Q: The target is a DUF6398 domain-containing protein from a Phycisphaerae bacterium: MAAQPQIDERSCRESLERFFGDHPDTATQRRALKALRLLAACETPLRGKPEGWAAGIIYSLANQDRRACGVPGLLNSEVEALFGVSIGTIRKRAAQIERLLAV

The starting antibody Fv, numbered sequentially along each chain, is: VH: EVQLVESGGGLVQPGGSLRLSCAASGFTFDDYAMNWVRQAPGKGLEWVSYISRRRPIIYYADSVKGRFTISRDNAKNSLYLQMNSLRAEDTAVYYCARRVGGSGSWTGGNALDYWGQGTLVTVSS VL: DIVMTQSPLSLPVTPGEPASISCRSSQSLGYGDNPAQLDWYLQKPGQSPQLLIYLASKRASGVPDRFSGSGSGTDFTLKISRVEAEDVGVYYCMQGLDQSTFGQGTRLEIK

In silico complex, binder last:
């Protein structure tokens, strides 16, 4: 039985809570925390910085809602600065999340 | 009613300095990112600088980087542009412009929805 | 940097006739079905720029329905179905994806 690496759920949650503390949206925050719980239950290895996964969740919710390219109201470079990861990484994480959660 | 009013323009010699101000009213200033955009006489629009709403994420156009400093005072509903080492090519009308957004909104994209009247900066020997 | 290129740069129009302005970006401004981060501004003679269209196709408040925007990816169009005298000015496209950049402007004039 292979070990099943888990997302660093605590660090990812802290990153999400920090973001929504600065960008209040209770309904979107609830969706983001639900997505995190579902990812933590996945058997697929989720390697990389927890901030990248947090940004990926936010980006995937924006895509799901068919909002403007990127995170609504933020420049791509702002998102990079807030989470400390490149927009390319964030898009990759969002695509992985969308496949894993069938969204 | 949203209003943006720029001030501080004038005539200055090359190498000089000016400080532009933009007074904002009619909205919750610290919920919006702000921009400076300039227009040289007879020319098109050129983005100059950006400052995020509450956290100091700041960007500059390459043409002004190192010489201009954007800042904001949310308590005074004011945006500033400190311009140092001015050059003839900095001659322009300077506009402050608000980026669409606001607290808790995931709508509207990143457009510049309100602009001031502009303030003229002339750099001439 | 995302470069924005407009054409034509000068557009003489007879009142009552349609007008069309093209804007092209050096990179895609949209992703999938999401609206593109492309805006249109009008600067009337002696005035500040004003927002006309945002997210490629959405009219700003108070903008008449004779103005419409379309396009996706890298190619965008502003159309005026029936030009009126008050439409004279310079039209700019702008990308809002990363560090706003403007097209060169299209001067619309009555001939």
């Amino acid at each position: 039985m292979a070990a099943q690496p888990q997302i660093d759920e605590r660090s990812c949650r802290e990153s999400l809570e920090r973001f929504f503390g600065d960008h209040p949206d209770t309904a979107t925050q609830r969706r983001a925390l639900k997505a995190l719980r579902l990812l933590a239950a996945c058997e697929t290895p989720l390697r990389g910085k927890p901030e990248g996964w947090a940004a990926g969740i936010i980006y995937s919710l924006a895509n799901q809602d068919r909002r403007a390219c990127g995170v609504p109201g933020l420049l791509n470079s702002e998102v990079e600065a807030l989470f400390g990861v490149s927009i390319g990484t964030i898009r990759k994480r969002a695509a992985q999340i969308e496949r894993l959660l069938a969204v | 009613e949203v209003q943006l009013v720029e001030s501080g323009g004038g005539l200055v010699q090359p190498g000089g300095s000016l400080r532009l101000s933009c007074a904002a009213s009619g909205f919750t200033f610290d919920d919006y990112a702000m921009n400076w955009v300039r227009q040289a006489p007879g020319k098109g629009l050129e983005w100059v600088s950006y400052i995020s709403r509450r956290r100091p994420i700041i960007y500059y156009a390459d043409s002004v980087k190192g010489r201009f400093t954007i800042s904001r005072d949310n308590a005074k509903n004011s945006l500033y542009l400190q311009m140092n080492s001015l050059r003839a090519e900095d001659t322009a009308v300077y506009y402050c412009a608000r980026r669409v957004g606001g607290s808790g909104s995931w709508t509207g994209g990143n457009a510049l929805d309100y602009w001031g009247q502009g303030t003229l900066v002339t750099v001439s020997s | 940097d995302i470069v924005m290129t407009q054409s034509p740069l000068s557009l003489p129009v007879t009142p009552g006739e349609p007008a069309s302005i093209s804007c092209r970006s050096s990179q895609s401004l949209g992703y999938g079905d999401n609206p593109a981060q492309l805006d249109w501004y009008l600067q009337k003679p002696g005035q500040s720029p004003q927002l006309l269209i945002y997210l490629a196709s959405k009219r700003a408040s108070g903008v008449p329905d004779r103005f419409s925007g379309s396009g996706s990816g890298t190619d965008f169009t502003l159309k005026i179905s029936r030009v009126e005298a008050e439409d004279v000015g310079v039209y700019y496209c702008m990308q809002g994806l990363d560090q706003s950049t403007f097209g060169q402007g299209t001067r619309l004039e009555i001939k």

A: All structures and binding effects here come from computation, not measurement.

Q: The first step changes heavy-chain (HC) Arg55 to His and Arg99 to Gly, and light-chain (LC) Leu55 to Ile and Asp98 to Arg. The arginines form salt bridges with target Asp22 and Glu78 respectively, Leu55 grazes target Ala68, and Asp98 hydrogen-bonds to target Ser77. Does predicted binding improve?

A: No, it regresses sharply, and no reliable pose emerges. Losing the salt bridges may contribute, but no replacement is isolated.

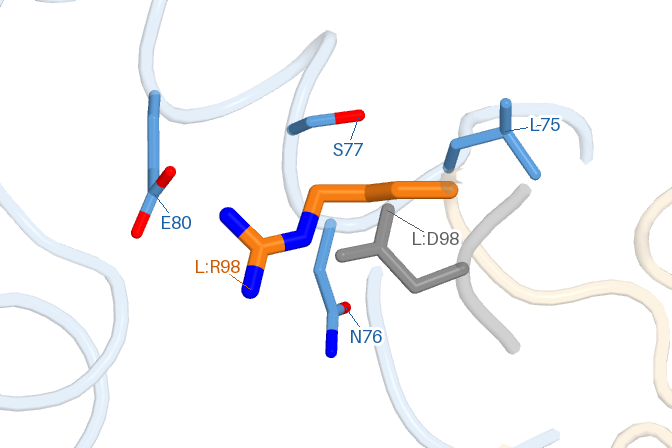
LC Asp98 to Arg, overlaid on the earlier pose near target Asn76 and Ser77, with the old side chain gray, the new orange and target residues blue. Throughout, dashed lines are the polar contacts of just the one model drawn; the text follows the consensus of the predictions, so the two can differ.

Q: Next come HC Thr107 to Ser and LC Asn34 to Arg. Thr107 brushes target Arg67 and Pro72; Asn34 lies along target Arg66 to Ala68, hydrogen-bonding to Asn63 and the Arg67 backbone. Is the target predicted to be held more firmly?

A: Yes, far more firmly, and this becomes the incumbent. Ser107 stays peripheral. Arg34 keeps those hydrogen bonds, adds others to the backbone of target Ala68 and Gly70, and reaches Ala62 and Cys69. Its long, donor-rich side chain probably suits the loop's carbonyls, though the replacements arrive together.

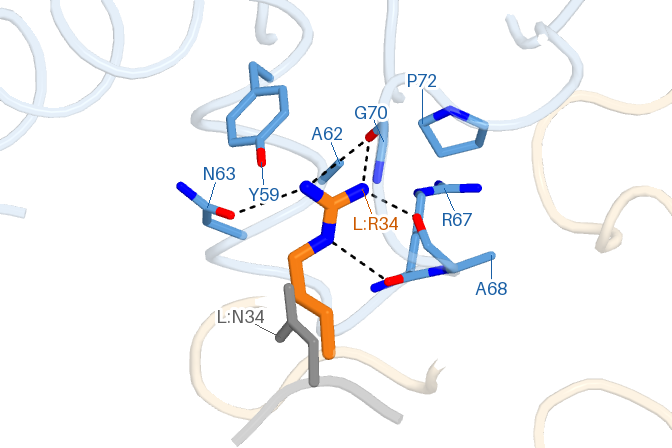
LC Asn34 to Arg, with target Asn63, Arg67, Ala68 and Gly70.

Q: LC Leu97 rests against target Cys69 and Asn76, sharing a backbone hydrogen bond with the latter. Will modelled binding be less tight after Leu97 to Ile?

A: Yes, much less tight, with no dependable pose. Isoleucine is similarly hydrophobic but branches nearer the backbone, so shape may matter here.

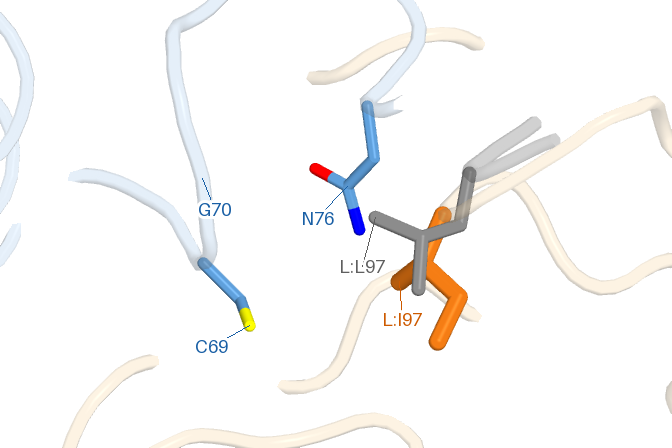
LC Leu97 to Ile, with target Cys69, Gly70 and Asn76.

Q: Consider HC Arg55 to Lys, Tyr59 to Phe and Arg99 to Gly, plus LC Leu97 to Asn. Arg55 now sits near target Arg18, Tyr59 bonds to the target's Ser77 backbone, Arg99 pairs with target Glu78, and Leu97 meets target Cys69 and Asn76. Is this a predicted improvement?

A: No, a large regression, without a trustworthy pose. Removing Arg99's charge or Leu97's nonpolar surface could each contribute.

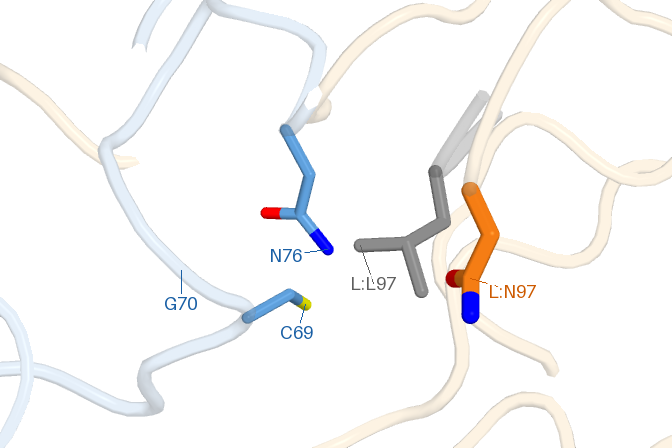
LC Leu97 to Asn, with target Cys69, Gly70 and Asn76.

Q: LC Tyr31 leans on target Arg91. Does Tyr31 to Glu give a firmer computed hold than the incumbent's?

A: Yes, firmer, and it is carried forward. Glu31 forms a salt bridge with target Arg91 and a hydrogen bond with target Tyr59, while HC Asn110 gains contact with target Gly73. A carboxylate plausibly complements this positive, hydrogen-donating patch better than a ring.

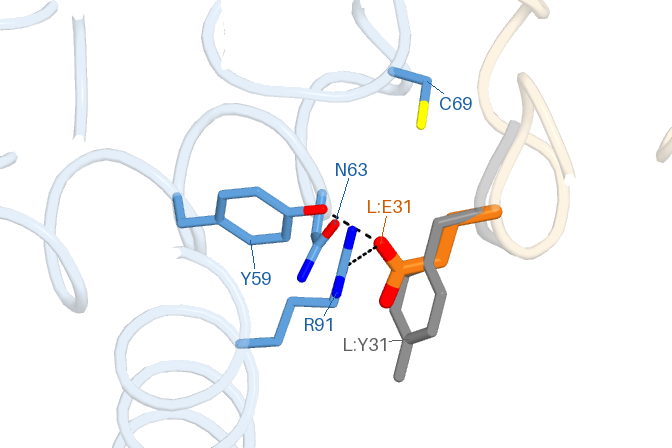
LC Tyr31 to Glu, with target Tyr59 and Arg91.

Q: Take HC Arg53 to Asp and Arg54 to Lys, with LC Leu29 to Tyr and Leu97 to Tyr. Arg53 bonds to the backbone of target Asp22, which Arg54 skims; Leu29 skims target Cys69, and Leu97 meets Cys69 and Asn76. Will predicted binding loosen?

A: Yes, it loosens. Asp53 has no lasting contact, and Lys54 and Tyr29 stay marginal. Tyr97 keeps the backbone bond but no longer nestles against target Asn76. An acid near target Asp22 may be unwelcome, though the causes are entangled.

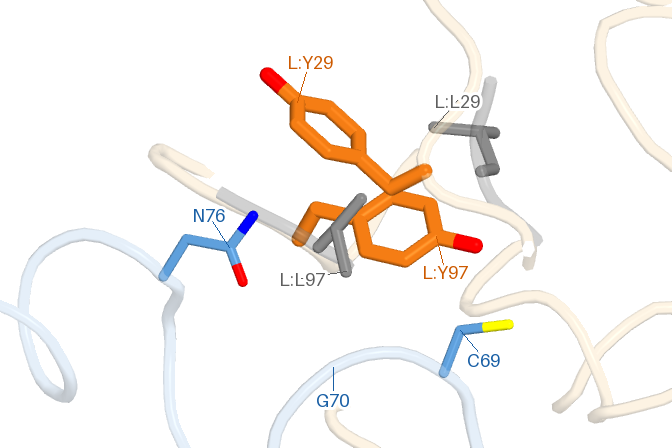
LC Leu97 to Tyr and Leu29 to Tyr, with target Cys69 and Asn76.

Q: Now HC Asp30 to Arg, Ile57 to Leu and Tyr59 to Asn, with LC Ser100 to Ile. Asp30 has no steady partner, Ile57 touches target Glu78 and Leu82, Tyr59 bonds to the target's Ser77 backbone, and Ser100 grazes target Leu75. Does the model show an improvement?

A: Yes, and this is the new incumbent. Arg30 remains free, Leu57 keeps only target Glu78, and Asn59 and Ile100 make glancing contact. HC Asn110 gains target Leu75, but LC Gln99 loses its bond to target Ser77. These contacts do not explain the gain.

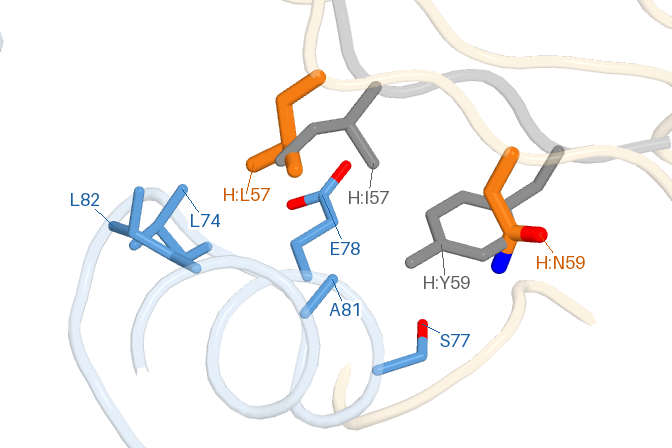
HC Ile57 to Leu and Tyr59 to Asn, with target Ser77, Glu78 and Leu82.

Q: What about HC Arg53 to Glu, Leu57 to Lys, Trp106 to Glu and Ser107 to Leu? Arg53 bonds to target Asp22, Leu57 meets target Glu78, and Ser107 skims target Pro72. Trp106 nestles among target Phe19, Phe20, Thr28, Ile58, Ala62, Arg67 and Pro72. Is the predicted grip firmer?

A: No, less firm. Glu53 and Lys57 only brush the target. Glu106 and Leu107 make backbone bonds to target Arg67 and Ala68 respectively, but the tryptophan's packing is gone. Emptying that largely hydrophobic pocket is a likely, unisolated cost.

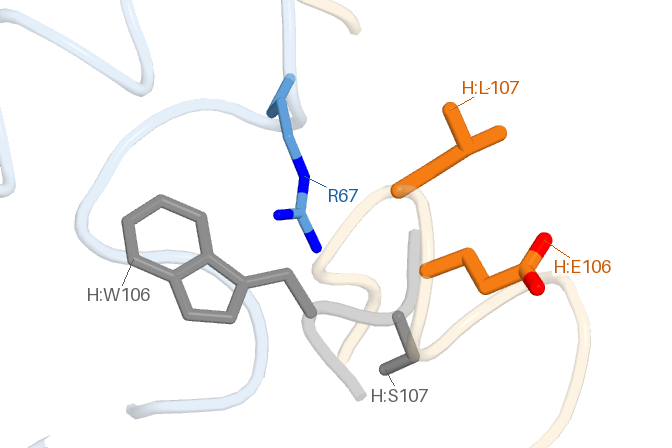
HC Trp106 to Glu and Ser107 to Leu near target Arg67, with the old binder overlaid on the new pose.

Q: HC Asn59 grazes target Ser77, and LC Ala56 has no stable contact. Will Asn59 to Tyr with Ala56 to Val weaken computed binding?

A: Yes, it weakens. Tyr59 regains the backbone bond to target Ser77 and touches Glu78, LC Gln99 bonds to Ser77 again, and Val56 stays clear. The added contacts leave the decline unexplained.

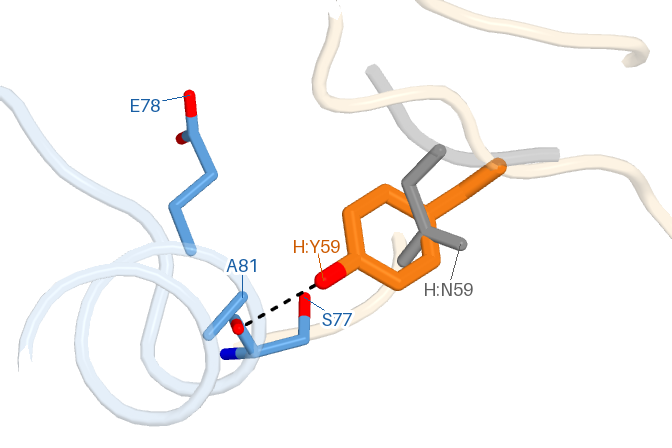
HC Asn59 to Tyr, with target Ser77 and Glu78.

Q: Another step combines HC Asn59 to Tyr and Ser103 to Gly with LC Glu31 to Tyr and Arg34 to Asn. Asn59 and Ser103 skim target Ser77 and Pro24 respectively, Glu31 engages target Tyr59 and Arg91, and Arg34 grips the target's Arg67 to Gly70 backbone. Is predicted binding better?

A: No, far worse. HC Tyr59 bonds to target Ser77 again, and Gly103 has no partner. Tyr31 makes contact without a salt bridge, while Asn34 keeps only target Asn63 and Ala68. The lost LC polar interactions probably matter.

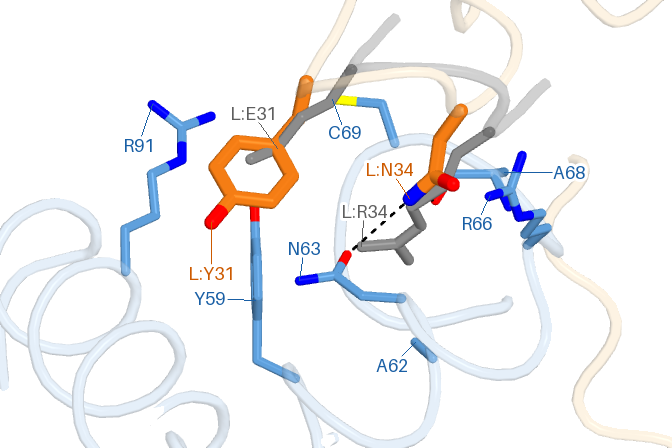
LC Arg34 to Asn and Glu31 to Tyr, with target Tyr59, Asn63, Ala68 and Arg91.

Q: Suppose HC Arg55 goes to Tyr, and LC Glu31 to Lys, Asp33 to Asn and Pro35 to Val. The charged residues pair with target Asp22, Arg91 and Arg66 respectively; Pro35 touches target Ala68 and bonds to the Cys69 backbone. Is the modelled hold firmer?

A: No, far less firm. Those salt bridges vanish, Lys31 disengages, and LC Arg34 loses part of its grip, although Val35 keeps the backbone bond. Spoiled charge pairing is the likely explanation.

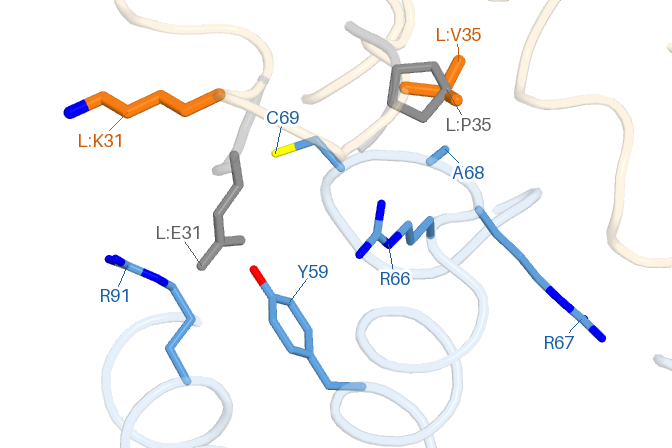
LC Pro35 to Val and Glu31 to Lys, with target Arg67, Ala68, Cys69 and Arg91.

Q: Will LC Leu97 to Tyr alone, against target Cys69 and Asn76, make predicted binding less tight?

A: Yes, less tight. Tyr97 keeps these contacts and adds a hydrogen bond to target Arg91, so contacts alone do not explain it. As with isoleucine, the site may simply fit leucine's shape better.

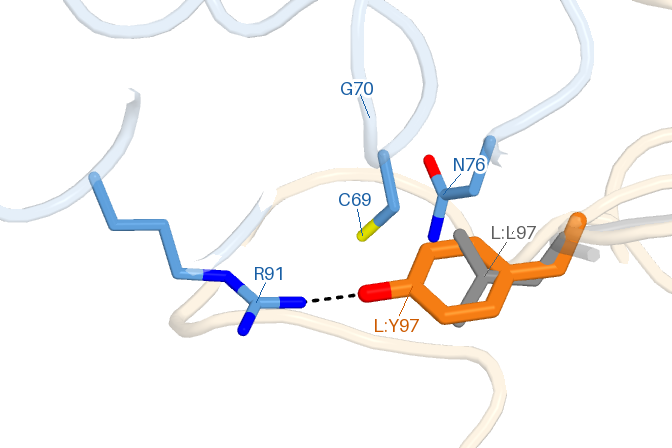
LC Leu97 to Tyr, with target Cys69, Asn76 and Arg91.

Q: LC Arg34 bonds along the target's Arg67 to Gly70 loop, and LC Asp98 contacts target Asn76 and Ser77. Do Arg34 to Val and Asp98 to Gly improve computed binding?

A: No, it falls steeply. Val34 touches target Ala68 and Cys69 without hydrogen bonds, Gly98 loses the Ser77 bond, and LC Glu31 lets go of target Tyr59 and Arg91. Valine's short, nonpolar side chain presumably cannot anchor the loop, though Gly98 may share responsibility.

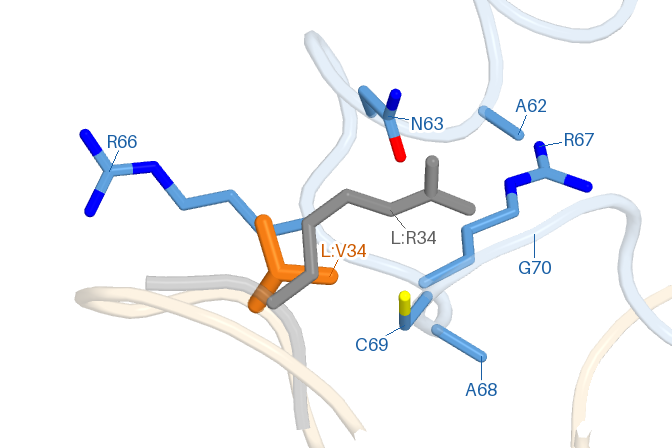
LC Arg34 to Val, with target Arg67, Ala68, Cys69 and Gly70.

Q: With LC Arg34 spanning target Ala62 to Gly70, does Arg34 to Asn alone leave the target more firmly bound in the model?

A: No, much less firmly. Asn34 still bonds to target Asn63 and Ala68, but loses the backbone bonds to Arg67 and Gly70. This isolates the position and suggests that arginine's reach and multiple donors drove much of the earlier gain.

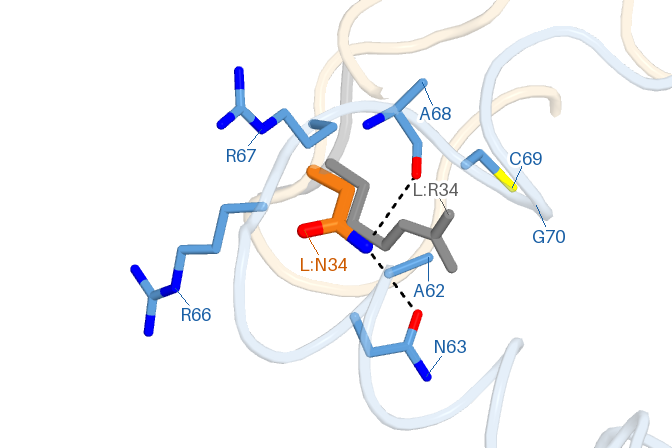
LC Arg34 to Asn, with target Asn63, Arg67, Ala68 and Gly70.

Q: LC Gly30 lightly touches target Cys69, beside the loop that LC Arg34 holds. Will Gly30 to Met with Arg34 to Tyr loosen predicted binding?

A: Yes, greatly, and no convincing pose is found. Tyrosine probably cannot reproduce arginine's hydrogen bonds, and methionine might strain the binder's loop.

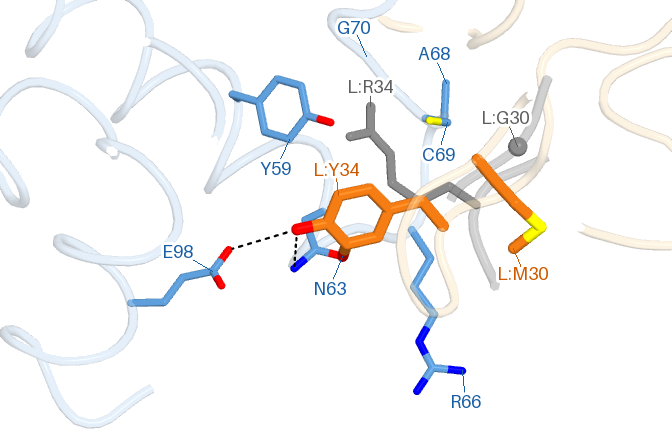
LC Arg34 to Tyr and Gly30 to Met, with target Asn63, Ala68, Cys69 and Gly70.

Q: HC Tyr50 and Leu57 both rest against target Glu78. Are Tyr50 to Pro and Leu57 to Ile a predicted improvement?

A: No, computed binding is about the same, and the incumbent stays. Pro50 makes only faint contact, while Ile57 adds target Leu82 and HC Trp106 regains target Asp25. Losses and gains may cancel, or these positions may be tolerant.

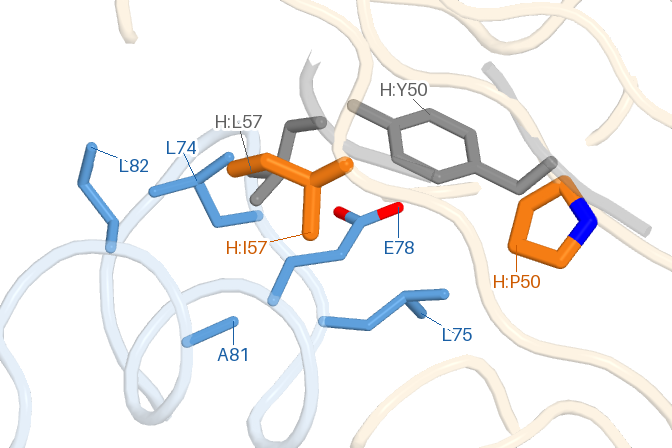
HC Leu57 to Ile and Tyr50 to Pro, with target Leu75, Glu78 and Leu82.

Q: HC Arg99 lies against target Leu75 and pairs with Glu78. Does Arg99 to Glu give a firmer computed hold?

A: No, a far weaker one, with no credible pose. Repulsion presumably replaces the salt bridge. Both variants with Gly99 also fare badly, consistent with a need for positive charge.

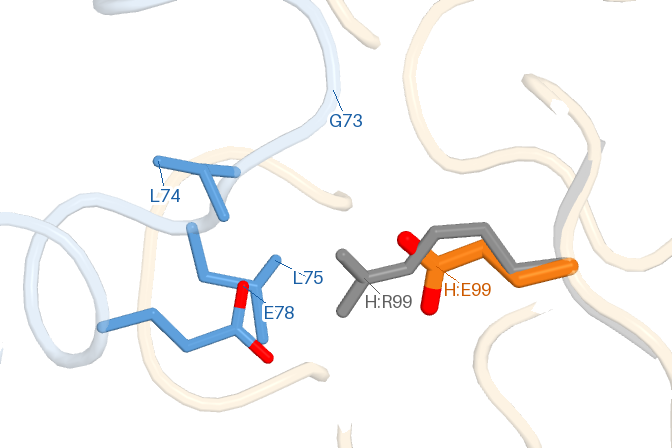
HC Arg99 to Glu, overlaid on the earlier pose near target Leu75 and Glu78.

Q: Which design is best overall?

A: The incumbent from step seven, predicted to bind far better than the start. It carries HC Asp30 to Arg, Ile57 to Leu, Tyr59 to Asn and Thr107 to Ser, plus LC Tyr31 to Glu, Asn34 to Arg and Ser100 to Ile: VH: EVQLVESGGGLVQPGGSLRLSCAASGFTFRDYAMNWVRQAPGKGLEWVSYISRRRPLINYADSVKGRFTISRDNAKNSLYLQMNSLRAEDTAVYYCARRVGGSGSWSGGNALDYWGQGTLVTVSS VL: DIVMTQSPLSLPVTPGEPASISCRSSQSLGEGDRPAQLDWYLQKPGQSPQLLIYLASKRASGVPDRFSGSGSGTDFTLKISRVEAEDVGVYYCMQGLDQITFGQGTRLEIK

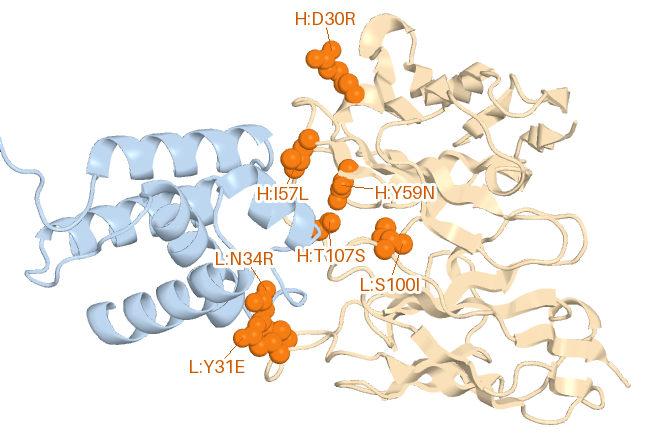
The whole final complex, with the target pale blue, the binder pale orange and side chains that differ from the start as orange spheres.

Q: What does this target want from a binder?

A: The predictions favor arginine at LC 34, bonding to target Asn63 and the Arg67 to Gly70 backbone; glutamate at LC 31, facing target Tyr59 and Arg91; leucine at LC 97, against target Cys69 and Asn76; and arginine at HC 99, opposite target Glu78. Single replacements support each.

With evidence only from combined replacements, they also favor HC Trp106 in the hydrophobic pocket, HC Arg53 and Arg55 near target Asp22, LC Asp33 beside target Arg66, and LC Asp98 at target Ser77.

The predictions argue against shortening LC 34, reshaping LC 97, reversing paired charges, or assuming that extra contacts will improve predicted binding.